Target, a nuclease-associated modular DNA-binding 1 domain-containing protein from Lachnospiraceae: MGKTRKLNQLDYETGKVIRTFSSLSEACDEFGISLYNIWHAIEKKNGIMPIKKLRFEYAEERVNNTKRKVKQLDYETGELIETYNNMEDAASDNFISVKALRKALSKRDGYMPVAKLRFEFI

Starting binder, a 122-residue nanobody: QVQLVESGGGSVQPGESLRLSCQASGRDVSDLLMAWYRQAPGKQRELVARITGRNRAHYGDSAWGRFTISRDNTRNTVYLQMTSLNVEDTAVYYCNGRERLDDEEGPPDEYWGRGTQVTVSS

Predicted complex (target, then binder):
Amino acid sequence: MGKTRKLNQLDYETGKVIRTFSSLSEACDEFGISLYNIWHAIEKKNGIMPIKKLRFEYAEERVNNTKRKVKQLDYETGELIETYNNMEDAASDNFISVKALRKALSKRDGYMPVAKLRFEFI
Amino acid sequence: QVQLVESGGGSVQPGESLRLSCQASGRDVSDLLMAWYRQAPGKQRELVARITGRNRAHYGDSAWGRFTISRDNTRNTVYLQMTSLNVEDTAVYYCNGRERLDDEEGPPDEYWGRGTQVTVSS
Repeated sequence: MGKTRKLNQLDYETGKVIRTFSSLSEACDEFGISLYNIWHAIEKKNGIMPIKKLRFEYAEERVNNTKRKVKQLDYETGELIETYNNMEDAASDNFISVKALRKALSKRDGYMPVAKLRFEFI
Repeated sequence: QVQLVESGGGSVQPGESLRLSCQASGRDVSDLLMAWYRQAPGKQRELVARITGRNRAHYGDSAWGRFTISRDNTRNTVYLQMTSLNVEDTAVYYCNGRERLDDEEGPPDEYWGRGTQVTVSS
């Protein structure tokens, strides 16, 4: 299971996908890092390895999050405002980045206090 | 040098209609989250209507069912059609445009018009 999970290498600064590895082992061989260190970075450090300036994520995680339907709720009341077929549509319609929306959904229970927006996966 | 210029305000009697216009320069209205706000004497500024990137309209409680927001990209203008006006709608109406938000690190860039007065009296 873990051996066959595809791994995206992201640009350290921007988070854009640079390339995709077929496994953690392939990335480890390429960069001379241990399986434990890359696994620890992904699981505990948001994929970030600052000393080597490397950044990773599981490839299926990006696909799964991007394809999931999203509902927008009123920030204060939680009443349903709108539904979207995916995160890209929700982000585009509300003039926010997909990165900001993903962070809100994964780390802030869907709240964006600066934008006063609230979302949930369906 | 983004400017938003409201027009179409004036004095009307209860039950009458009024159409406000907001013409933008320096930015395309299709690239901003456009909205109308209002502020009555002694009250806080409140959202009247917002138009999203896909021309979906979101209305504040006071405007629901009576007001319509729309956007004309060829004229670079956003409109607020107000019907069934009553005395409580007396306020200065402001056009607002918000830039795309890439993260929640700080307040989004916003642009405000100078406002246009709407007065409803019998």

The site centered on a target helix carrying D89, D93 and N94, and the following loop, F95 to S97. The binder's CDR2 met the helix and a nearby strand, CDR1 touched target F95, and CDR3 ran along the loop and reached target M112, V114 and A115.

Numbering is sequential along each chain, with no antibody scheme. All structures and outcomes here were computed, and none came from an assay. Each trial mutated the template, the best design up to that point.

## Trial 1: L101F, E104L

In CDR3, L101 made backbone hydrogen bonds with target F95 and S97 and rested against I96 and A115. Binder E104 lay on target M112 and V114 and hydrogen-bonded to the V114 and A115 backbone. With L101F and E104L applied, predicted binding was reduced, and both were dropped. No reliable pose emerged. A leucine side chain cannot accept hydrogen bonds, a plausible cost at 104.

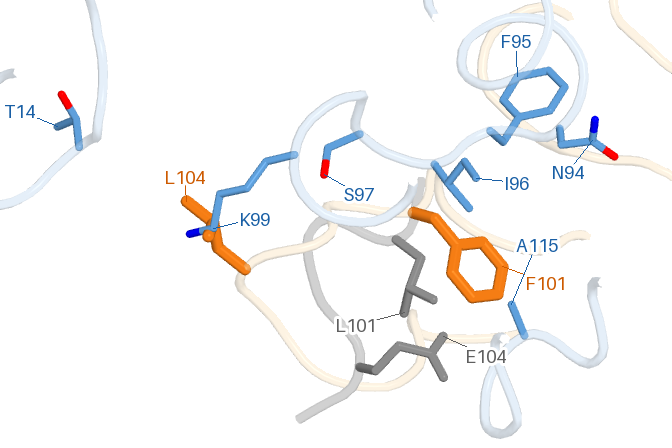
L101F and E104L overlaid on the earlier pose near target F95, I96 and A115, with old side chains gray, new ones orange and target residues blue. Only one of the repeated predictions is pictured each time, with dashes for its possible hydrogen bonds; the text counts only contacts that most of the models share.

## Trial 2: L33V

L33 in CDR1 leaned against target F95. L33V was expected to weaken binding and was not kept. The variant could not be placed confidently, but the shorter valine may have fallen short of the aromatic ring.

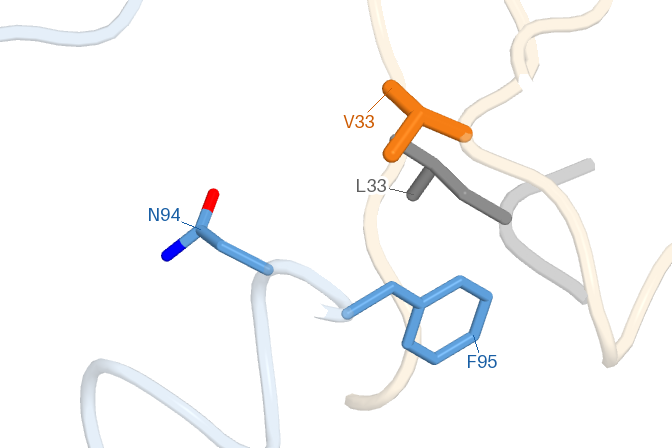
L33V beside target N94 and F95.

## Trial 3: T52N, R98A

T52 in CDR2 touched and hydrogen-bonded to target D93, while R98 in CDR3 bonded to the backbone of target N94 and F95. The double variant's predicted engagement with the target faded, so the template stood. The pose was uncertain. Alanine removed arginine's hydrogen-bond donors, although either mutation could have been responsible.

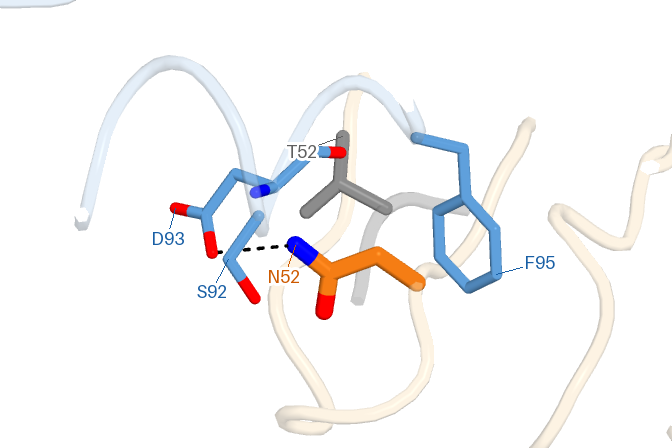
T52N near target S92, D93 and F95.

## Trial 4: L101F, E104D

Binder L101, paired with the target's F95–S97 loop, again became phenylalanine, while E104, bonded to the target's V114 and A115 backbone, was shortened to aspartate. The pair left computed binding roughly flat against the template and was not adopted. There was no dependable pose. Only position 104 differed from trial 1, suggesting that a carboxylate suited this stretch of target backbone better than a hydrocarbon.

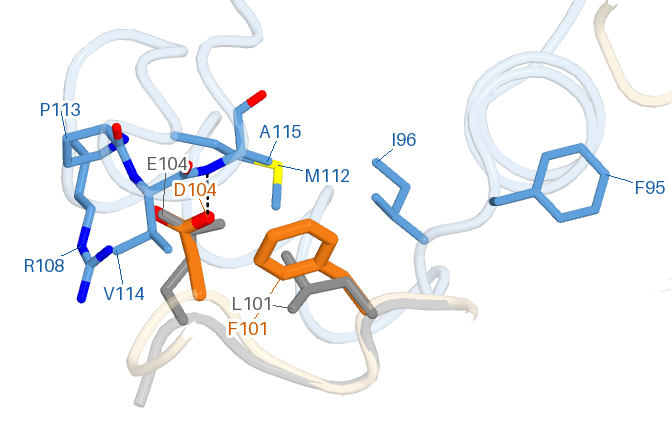
L101F and E104D near target F95, I96, M112, V114 and A115.

## Trial 5: E105D

E105 in CDR3 had no consistent contact with the target. Carrying E105D, the binder was predicted to bind like the template, which was retained. Aspartate found no lasting partner either, so shortening the side chain while keeping its charge probably changed little.

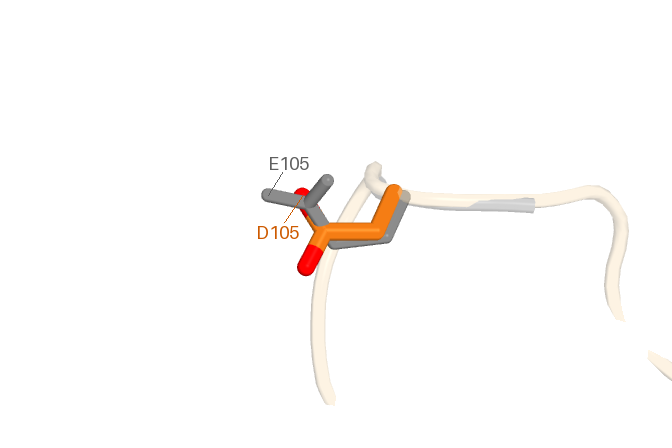
E105D, with no target residue near enough to draw.

## Trial 6: R56L

R56 in CDR2 lay against target E82 and formed a salt bridge with it. With R56L applied, modelled binding was maintained, and the template kept arginine. Leucine's placement was unresolved. Since it cannot form a salt bridge, that charge pair presumably contributed little in this template.

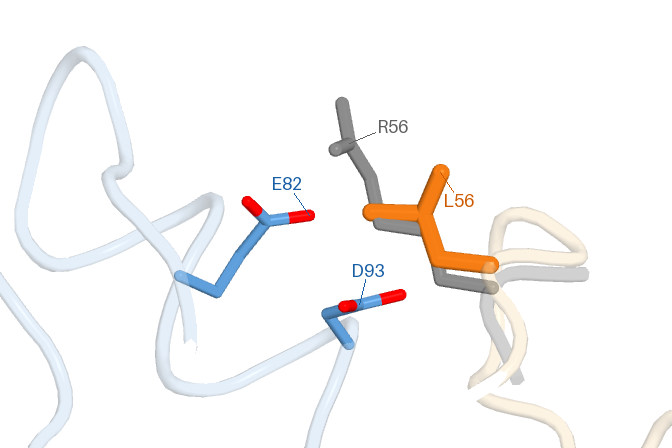
R56L near target E82 and D93.

## Trial 7: R54F, E104D

R54 in CDR2 lay along target D89 and D93, salt-bridging the first and bonding to the second through its own backbone. Binder E104 held the target's M112–A115 loop. Together, R54F and E104D were expected to improve binding, and the variant became the template.

F54 kept the backbone bond and covered target D89, S92 and D93. Binder D104 preserved glutamate's contacts, and its neighbor E105 gained a salt bridge with target K103. The ring may have fitted the helix surface well, or the shorter acid may have repositioned CDR3. Neither mutation was tried alone.

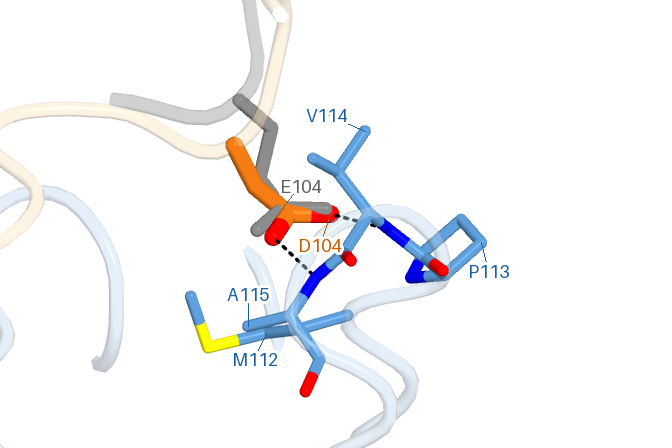
E104D against target M112, P113, V114 and A115.

## Trial 8: L33T

Binder L33, still against target F95, became threonine. The L33T variant's engagement with the target was predicted to fade, and leucine stayed. No trustworthy pose was obtained. Threonine and valine are both short and branched near the backbone, so their shared outcome suggested that leucine's reach and shape mattered.

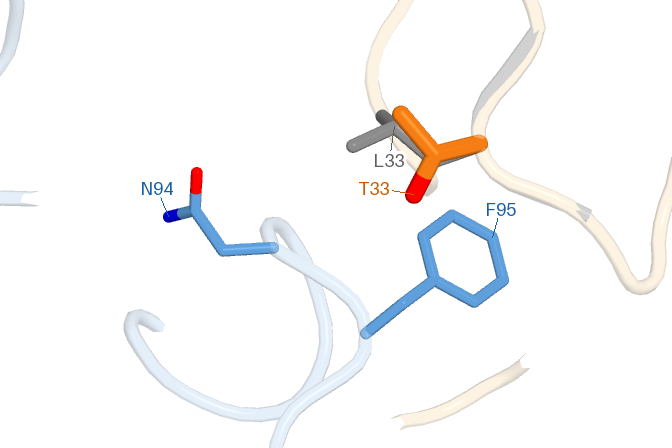
L33T overlaid on the earlier pose beside target N94 and F95.

## Trial 9: F54I, R56H

In CDR2, F54 covered target D89, S92 and D93, and R56 paired with target E82. F54I and R56H on the binder sent computed binding down, and both were discarded. The new contacts could not be assigned. The earlier tolerance of R56L pointed toward the lost ring at 54, but histidine at 56 could have carried its own cost.

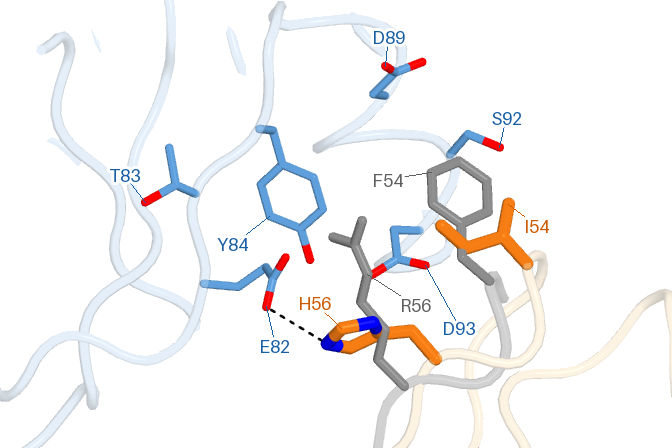
F54I and R56H near target E82, Y84, D89, S92 and D93.

## Trial 10: R98F

Binder R98 donated hydrogen bonds to the backbone of target N94 and F95. Carrying R98F, the binder was modelled to bind worse than the template, so arginine remained. The geometry was uncertain, but a phenyl ring offers no comparable donor to backbone carbonyls, a likely reason for the loss.

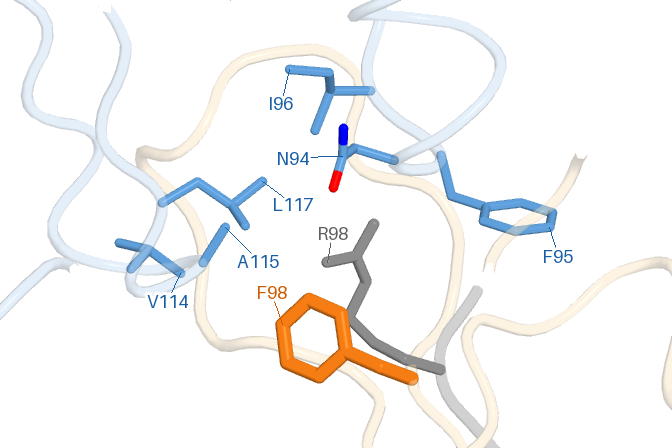
R98F near target N94, F95 and I96.

## Trial 11: L32F

L32 in CDR1 only grazed target F95. With L32F applied, predicted binding was enhanced, and the mutation entered the template.

F32 also made only marginal contact, so direct packing did not explain the gain. The contacts changed in CDR2 instead: R56 traded its salt bridge with target E82 for one with D93 and gained a hydrogen bond to target Y84, while binder H58 left target I81. The larger residue may have altered how the loops sat.

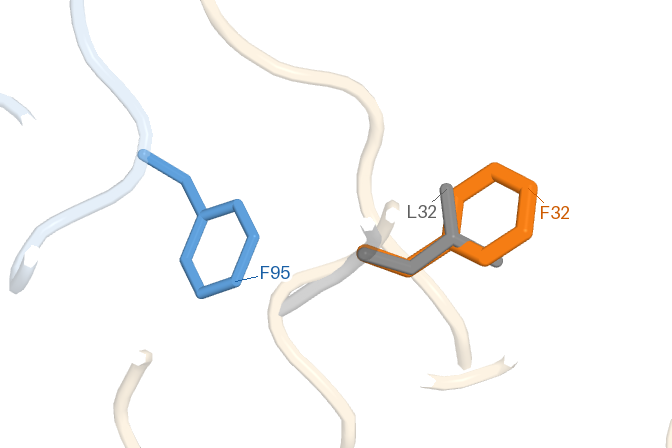
L32F beside target F95, with the old binder overlaid on the new pose.

## Trial 12: F32E, G106S

Binder F32 brushed target F95, and G106 in CDR3 lightly touched target V114. F32E with G106S was expected to weaken binding greatly, and the template stood.

Both new residues stayed at the margin. Binder R56 lost its bond to target Y84 and paired with E82 again, while binder D31 gained packing against target K45. Added charge at 32 or lost glycine flexibility at 106 could have disturbed the loops, but the two effects were not separated.

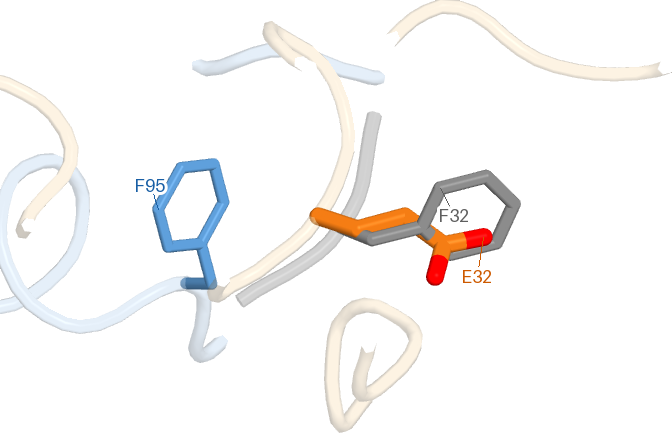
F32E beside target F95.

## Trial 13: D31T, R100A

D31 in CDR1 formed a salt bridge with target K45, and R100 in CDR3 stretched across target F95, I96 and S97. The double variant's computed engagement faded sharply, and it was set aside. It gave no credible pose. A charge pair and a long packing side chain were removed together, and either loss could have mattered.

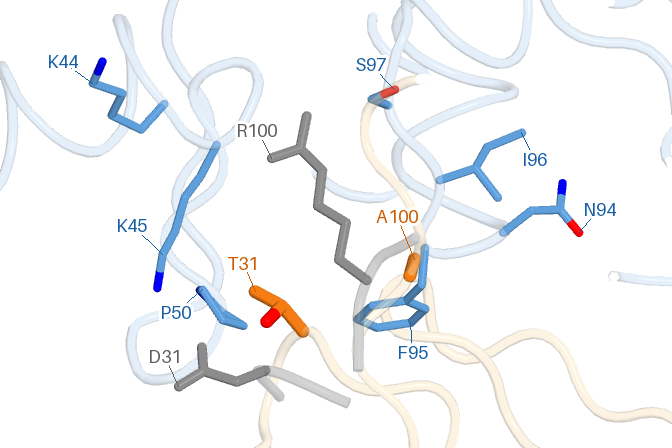
R100A and D31T overlaid on the earlier pose near target K45, F95, I96 and S97.

## Trial 14: T52F

Binder T52 touched target D93 and hydrogen-bonded to it. T52F on the binder moved predicted binding up, and the variant became the template. F52 gave up the hydrogen bond but lay against both D93 and N94 of the target. Broader coverage of the helix end apparently outweighed the lost polar contact.

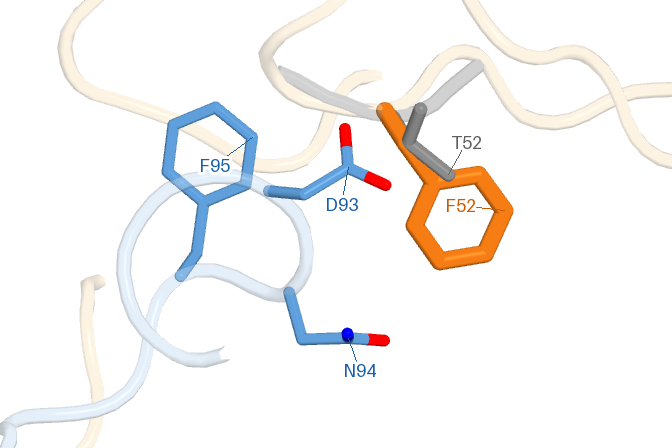
T52F near target D93, N94 and F95.

## Trial 15: R98L

Binder R98 still bonded to the target backbone at N94 and F95. Carrying R98L, the binder was predicted to bind worse than the template, which was retained. Leucine made no persistent contact. Taken with the phenylalanine and alanine variants, this suggested that the position needed arginine's length and hydrogen-bond donors.

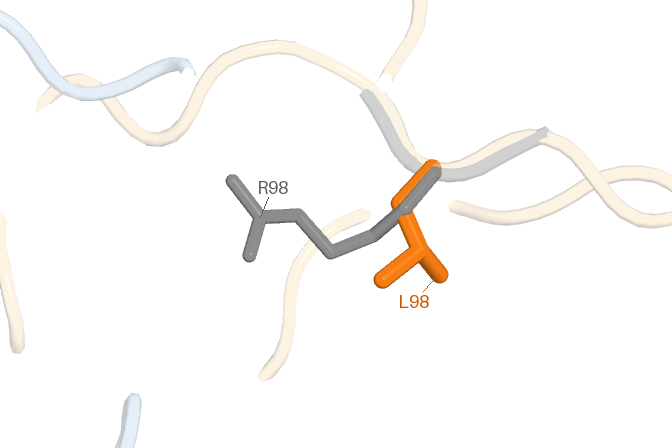
R98L with the old binder overlaid on the new pose and no target residue near enough to draw.

## Trial 16: D102E

D102 in CDR3 hydrogen-bonded to target S97 through its own backbone. With D102E applied, modelled binding was maintained, and the template kept aspartate. E102 made the same bond, which probably depended little on side-chain length.

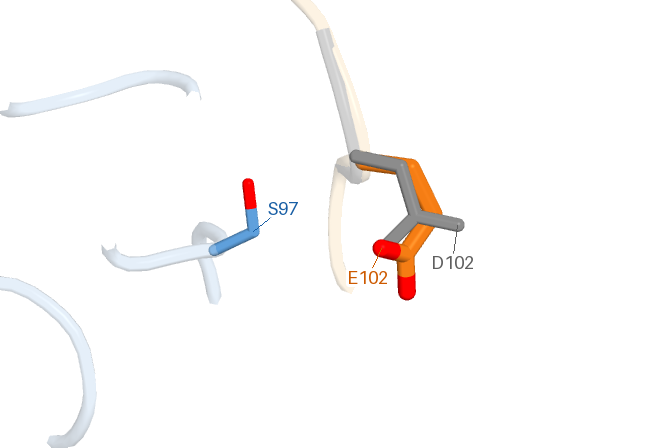
D102E beside target S97.

## Final design and what the predictions favored

The best design came from trial 14 and carried L32F, T52F, R54F and E104D. Its predicted binding was far better than the starting binder's, with moderate confidence in the modelled interface.

Final sequence: QVQLVESGGGSVQPGESLRLSCQASGRDVSDFLMAWYRQAPGKQRELVARIFGFNRAHYGDSAWGRFTISRDNTRNTVYLQMTSLNVEDTAVYYCNGRERLDDDEGPPDEYWGRGTQVTVSS

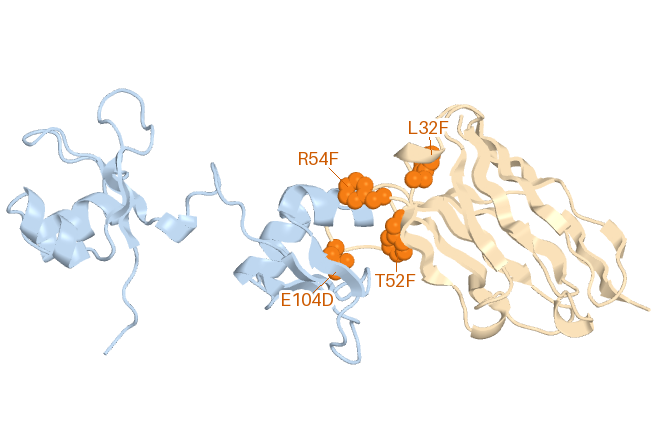
The final complex, with the target pale blue, the binder pale orange and the side chains that differ from the start as orange spheres.

Although the target helix was acidic, the predictions favored aromatic packing over it, with phenylalanine at binder position 52 and, less certainly, 54. The backbones of binder G53 and F54 supplied hydrogen bonds to target D93. Binder R56 ended up bonded to target Q72, Y84 and D93, though leucine had been tolerated there earlier.

Along the target's F95–S97 loop, the favored binder had leucine's reach at 33 and arginine's donors at 98, with R100 packing alongside and backbone bonds from 101 and 102. Phenylalanine at 32 helped, probably indirectly. An acid suited binder position 104, facing the target's V114 and A115 backbone, while binder E105 paired with target K103.

The predictions argued against short branched residues at 33, nonpolar replacements at 98 and leucine at 104. The steepest losses came from F32E with G106S and from D31T with R100A, each tried only as a pair.